# Substitutions in a minibinder against a Christiangramia STAS/SEC14 domain-containing protein

The surface covered by the binder consisted of helices and adjoining loops on a STAS/SEC14 domain-containing protein from Christiangramia.

Target sequence: MTSLKKIELDFANLQFFDEYVISRIKNDVLLEKNNVEILRKMCHDFYGFKKFVYIADRENDYNVNPIIYLTLLERNTLMGIAVVSRVISKLKTANFEKQFSPVAFELFQNLEEAKVWAQSLIHQE

Starting minibinder, 67 residues: PSDLKKKVENMTLKELVKEIAEHPGYSEEQLEIVLKRMKEYGDKHGDAPQRKYFDYFAKSVLELKRQ

On the target, helices supplied P66, I67, Y69, L70, F96 and F100, together with the more polar K33, K92, T93 and Q99. Loops supplied L30, E32, N63, V64, N65, S101 and P102. All structures and binding changes described here were computed, not measured. Each mutant was compared with the parent sequence, meaning the best design up to that point.

## 1. Y41F

The Y41F mutant ranked about level with the starting design and was not carried forward. The substitution removed a hydroxyl from binder helix 3 while keeping the aromatic ring. Neither sequence could be placed reliably on the target, so no contacts could be compared.

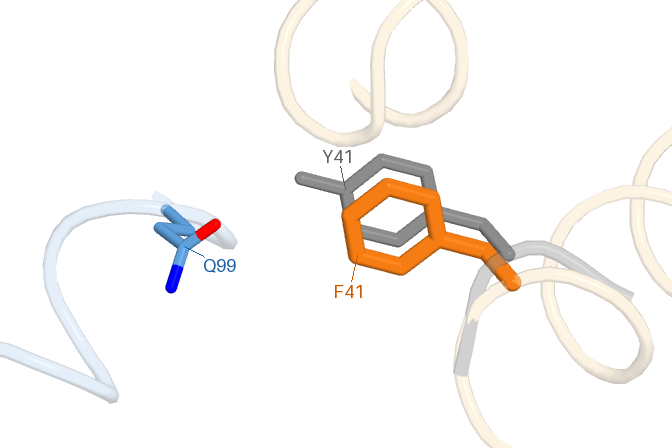
Y41F near target Q99, with the old side chain in gray, the new one in orange and the target in blue. The close-ups each come from a single predicted structure, whose polar contacts are dashed; the text counts only contacts that most of the models share.

## 2. K14L

K14L gave a poorer predicted binder and was dropped. It exchanged a positive charge in binder helix 2 for a hydrophobic side chain. The binding mode remained uncertain, leaving the result without a structural explanation.

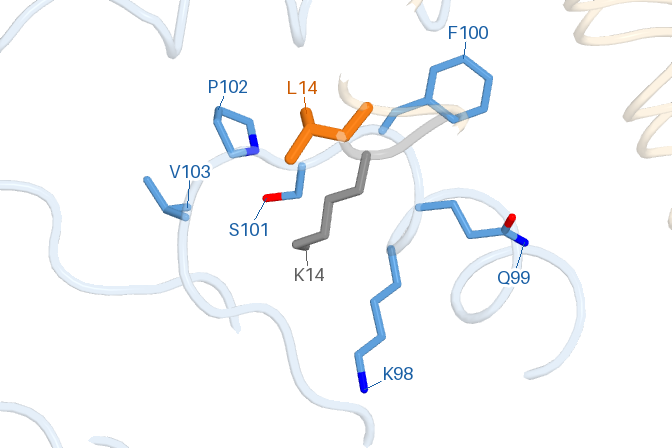
K14L beside the target segment from K98 to V103.

## 3. F57V and E63L

Together, F57V and E63L produced a predicted loss. In binder helix 4, an aromatic ring became a small branched group and an acidic residue became hydrophobic. With no dependable model of either complex, neither substitution could be blamed, and both were discarded.

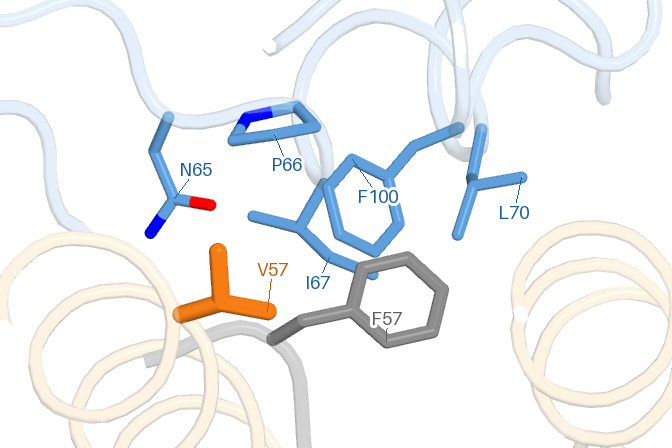
F57V with target N65, P66, I67, L70 and F100.

## 4. F57L

The F57L mutant ranked worse, so the starting design remained the parent sequence. Leucine preserved hydrophobic character, which suggested that the size or flat shape of phenylalanine mattered, although there were no reliable contacts to support this.

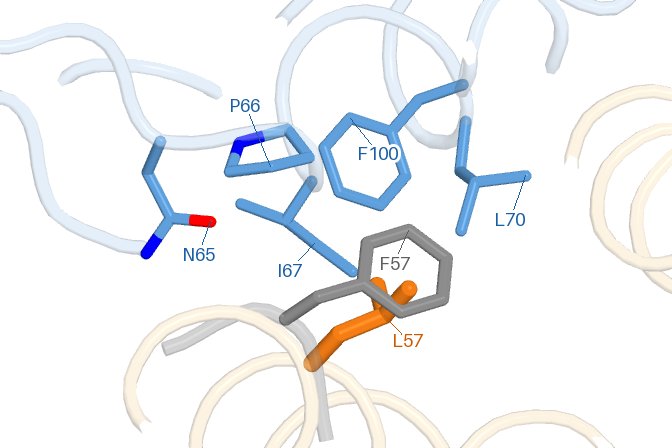
F57L with target N65, P66, I67, L70 and F100.

## 5. A21R

A21R gave a better predicted binder and became the parent sequence. The binder now had a well-defined position on the target. From helix 2, its R21 lay against target L70 and P102 and hydrogen-bonded to the backbone of target F100. Arginine probably suited this site because its long aliphatic stem can cover nonpolar surface while its tip reaches a backbone carbonyl.

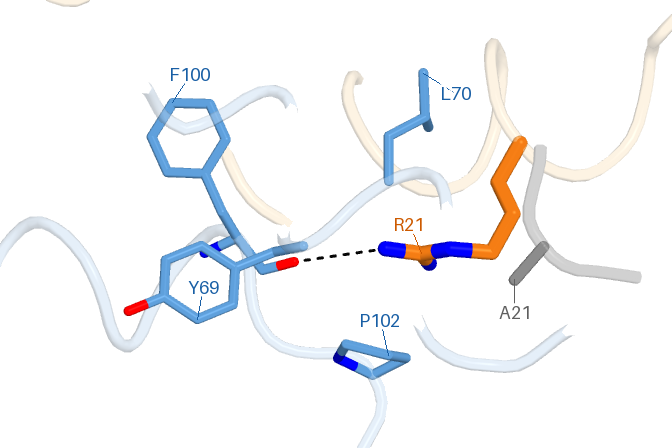
A21R among target Y69, L70, F100 and P102.

## 6. Y53F and Y56H

The modelled interaction got weaker with Y53F and Y56H, and neither helix 4 substitution was kept. Binder Y53 had hydrogen-bonded to target N63 and also touched V64, P66, T93 and F96; phenylalanine lost that bond and lay against target P66, E97 and F100. Binder H56 stayed against target L30 and N65 and hydrogen-bonded to E32 and N65. Elsewhere, binder F57 lost its backbone bond to target N65, and binder L64 left target K33. The new polar contacts apparently did not offset these losses.

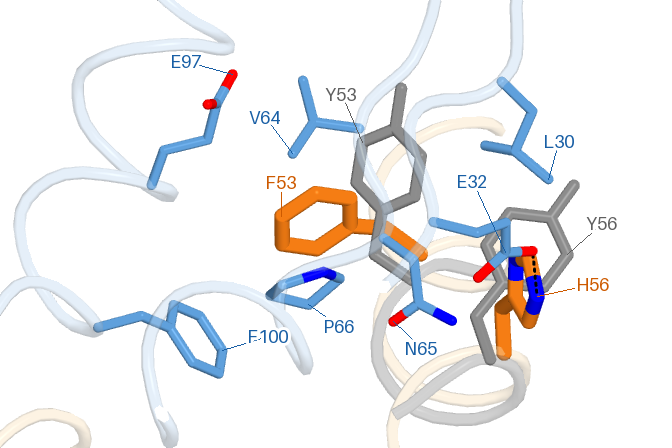
Y53F and Y56H with target L30, E32, N65, P66, E97 and F100.

## 7. S60L

S60L caused a large predicted loss and was rejected. In helix 4, binder S60 had hydrogen-bonded to target N65 and rested against I67, whereas the mutant had no reliable binding mode. Leucine cannot make that side-chain bond and was probably too bulky for the space.

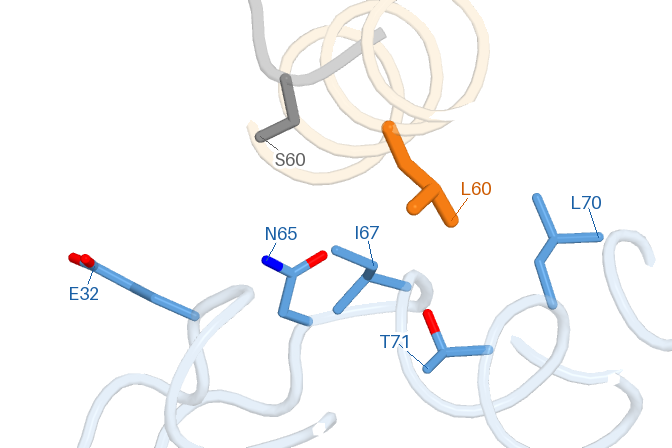
S60L near target E32, N65, I67, L70 and T71.

## 8. L64E

L64E was predicted to stabilize the complex greatly and was carried forward. In helix 4, binder L64 had touched target K33 and I67. Glutamate gave up I67 but stayed against K33 and formed a salt bridge with it, while binder I20 lost contact with target L70. Charge pairing was a plausible advantage over leucine, though not necessarily the only way to satisfy this position.

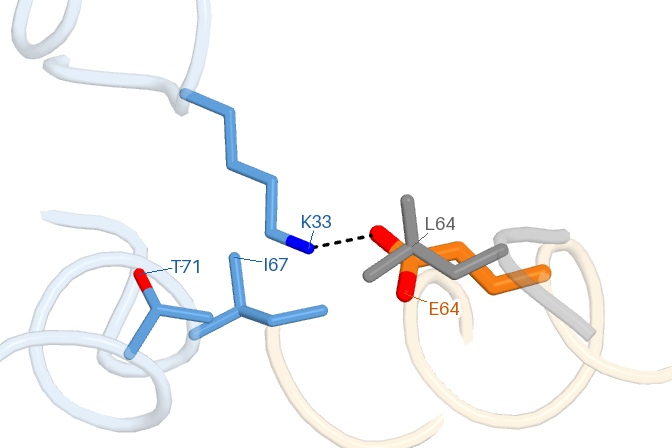
L64E with target K33, I67 and T71.

## 9. V17Y

The V17Y mutant ranked far worse and was set aside. Binder V17, in helix 2, had sat against target F100; with tyrosine, the binder could no longer be positioned with confidence. The larger ring and its polar hydroxyl may have fitted poorly on this nonpolar patch.

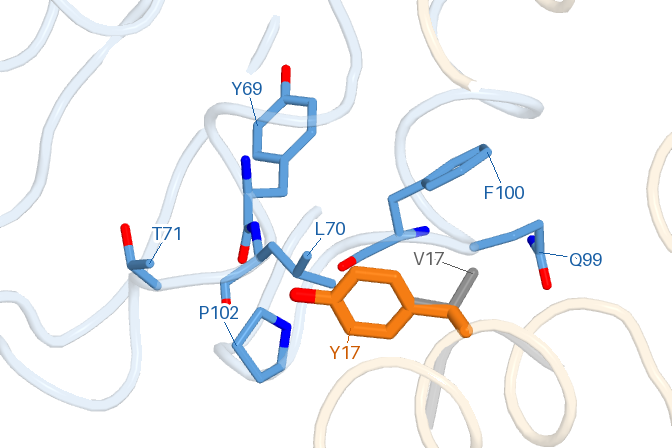
V17Y superimposed on the pose of the parent sequence, near target Y69, L70, Q99, F100 and P102.

## 10. G42V and P49Q

Combining G42V with P49Q brought a predicted gain, and both entered the parent sequence. Binder G42, in helix 3, had made no consistent contact, whereas valine reached target F96. In helix 4, binder P49 had only grazed target T93; glutamine packed against it and hydrogen-bonded to target N63. Binder L13 lost contact with target F100. The added hydrophobic cover and the new bond could each have helped, but their effects were not separated.

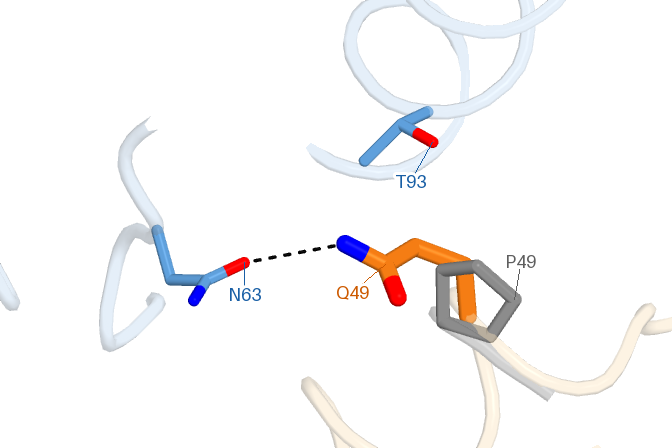
P49Q beside target N63 and T93.

## 11. K14H and Y53L

With K14H and Y53L, the modelled interaction got stronger, and both were retained. Binder K14 had scarcely reached target Q99, while histidine hydrogen-bonded to its backbone. Binder L53 kept contact with target N63, P66 and F96 but gave up T93, E97 and the tyrosine's hydrogen bonds to N63 and the V64 backbone. Binder R21 also gained a bond to the backbone of target L70. The tyrosine hydroxyl thus seemed dispensable here, although neither substitution could be credited alone.

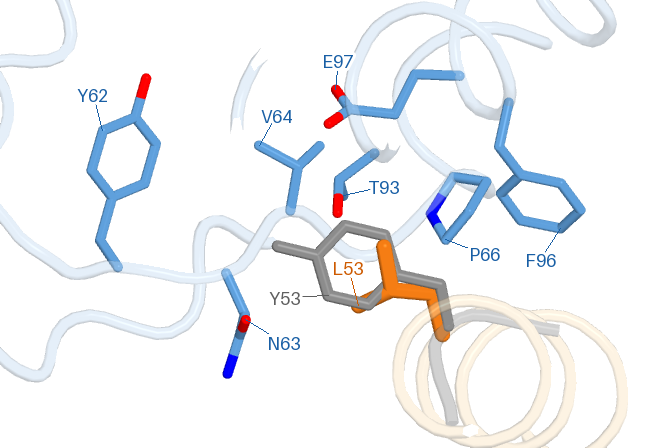
Y53L among target N63, V64, P66, T93, F96 and E97.

## 12. Y56A and S60A

Y56A with S60A was predicted to destabilize the complex, and the parent sequence stood. Binder A56 kept its backbone bond to target N65 but lost the ring's packing against L30 and N65. Binder A60 still touched target I67 but could not bond to N65. Binder R21 traded its bond to target L70 for packing, and binder Q49 left target T93. Stripping away contacts around target N65 was a likely cause.

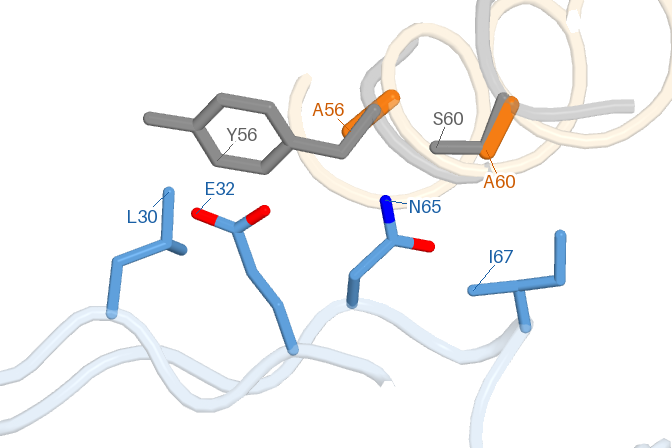
Y56A and S60A with target L30, E32, N65 and I67.

## 13. R21Y and F57W

The mutant carrying R21Y and F57W was a far poorer predicted binder and was discarded. Binder R21 had bonded to the backbone of target L70 and F100, while binder F57 had covered target P66, I67, L70 and F100. No dependable placement remained. Losing arginine's hydrogen bonds, crowding by tryptophan, or both could have been responsible.

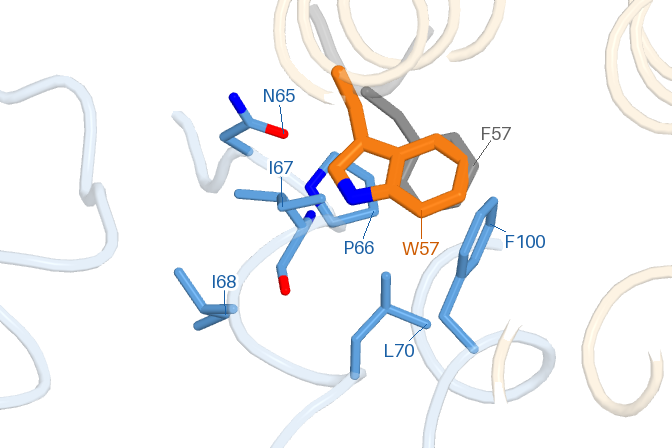
F57W superimposed on the pose of the parent sequence, near target N65, P66, I67, L70 and F100.

## 14. E64I

E64I left predicted binding essentially unchanged, so glutamate stayed. Isoleucine lost the salt bridge but touched both target K33 and I67, and binder R21 gained packing against target L70. Nonpolar contact apparently could replace the charge pair. However, leucine had touched the same residues in an earlier parent sequence, and the contacts did not explain why only isoleucine matched glutamate.

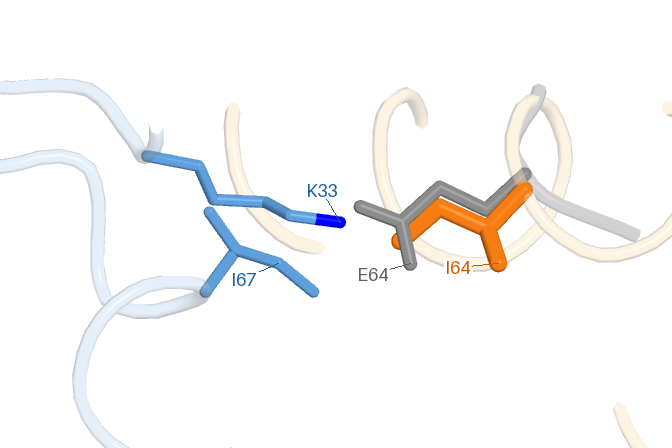
E64I beside target K33 and I67.

## 15. H14T and F57L

A large predicted loss followed H14T and F57L, and neither was kept. Binder T14 only brushed target Q99, losing histidine's bond to its backbone, and binder R21 lost its bond to target L70. Binder L57 retained all of phenylalanine's partners but may have filled the space less well. F57L alone had also ranked worse in mutant 4, so the loss could not be assigned solely to H14T.

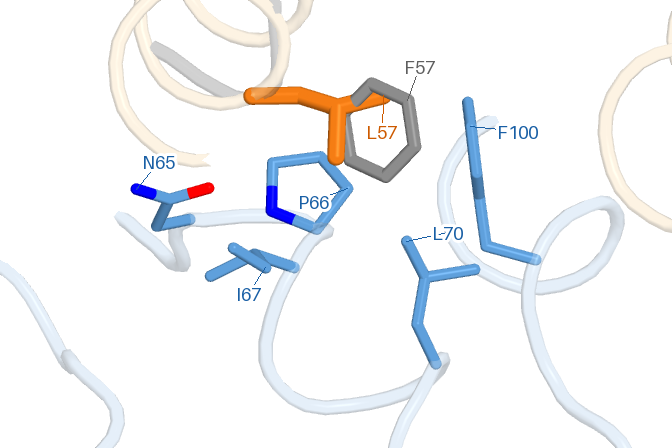
F57L among target N65, P66, I67, L70 and F100.

## 16. Q49E and F57Y

The modelled interaction got much weaker with Q49E and F57Y, leaving the parent sequence unchanged. Binder E49 lost glutamine's bond to target N63 and its contact with T93. Binder Y57 kept target I67 and F100 but lost P66, L70 and the backbone bond to N65. Binder R21 no longer bonded to target L70, and binder L53 left target N63. A hydroxyl on the hydrophobic patch, an unpaired charge, or both may have shifted the interface.

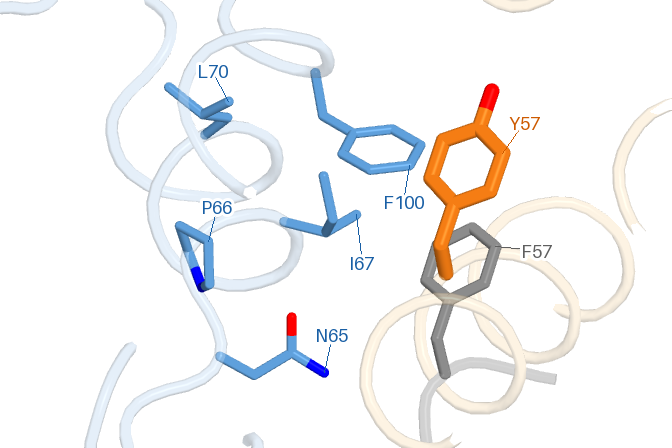
F57Y with target N65, P66, I67, L70 and F100.

## 17. V17F and E64Q

The V17F and E64Q mutant ranked worse and was not adopted. Binder F17 added target Y69 and L70 to valine's contact with F100, but binder R21 lost its bonds to the target backbone and packed against L70 instead. Binder Q64 replaced the salt bridge to target K33 with a hydrogen bond. Since uncharged isoleucine had been tolerated there, displacement of R21 by the ring was a plausible, though unisolated, cause.

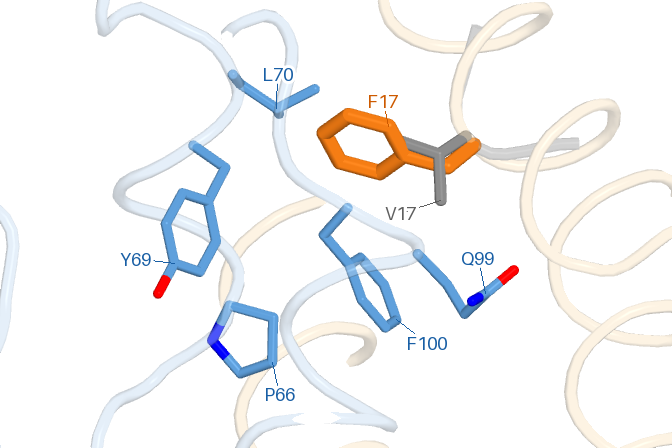
V17F near target P66, Y69, L70, Q99 and F100.

## 18. S60I

S60I was predicted to destabilize the complex severely and was rejected. Serine's contacts with target N65 and I67 gave way to an uncertain binding mode. As with leucine, a bulky nonpolar side chain probably could not fit where binder helix 4 approached the target.

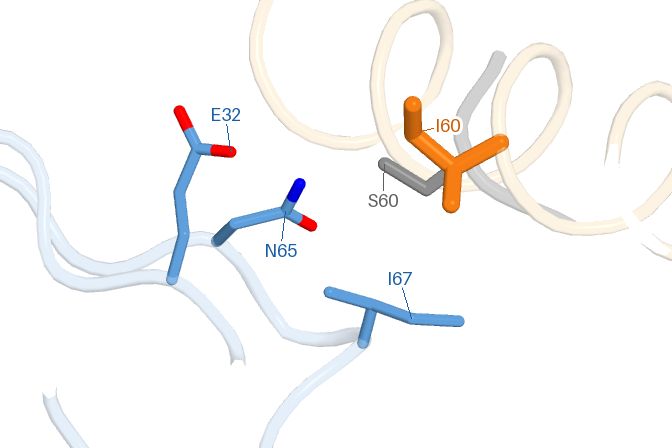
S60I beside target E32, N65 and I67.

## The final design and what the predictions favored

Mutant 11 was the best design overall and ranked far better than the start. It carried K14H, A21R, G42V, P49Q, Y53L and L64E, and its interface was predicted with confidence.

Final sequence: PSDLKKKVENMTLHELVKEIREHPGYSEEQLEIVLKRMKEYVDKHGDAQQRKLFDYFAKSVLEEKRQ

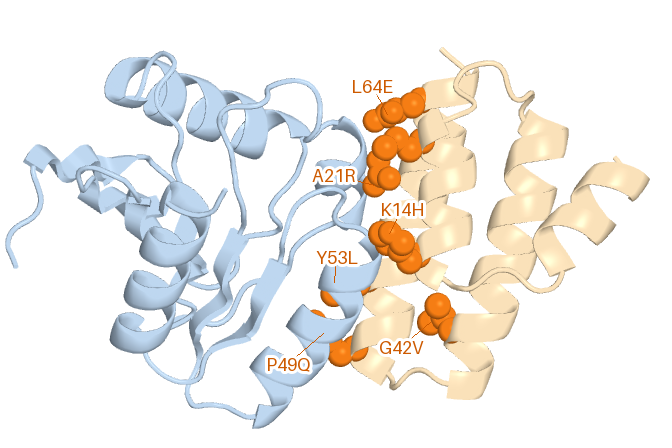
The final complex, with the target in pale blue, the binder in pale orange and side chains that differ from the start as orange spheres.

The predictions favored closely fitted nonpolar side chains over target P66, I67, L70, F96 and F100. Binder F57 was central, supported by V17, M38, V42 and L53. Every mutant that replaced F57 ranked worse, although only leucine was tested alone.

Around this core, the favored designs offered hydrogen bonds: binder R21 and H14 to the target backbone at L70, Q99 and F100, binder Q49 to target N63, and the small binder S60 to target N65, beside the ring of binder Y56. Binder D47, which was never varied, paired with target K92. Opposite target K33, glutamate and isoleucine served about equally at binder position 64.

The predictions most clearly disfavored bulky side chains at binder position 60 and tyrosine at 17. Paired substitutions also argued, less directly, against phenylalanine at 17, alanine at 56, and removing the side-chain hydrogen bonds at 14, 21 and 49.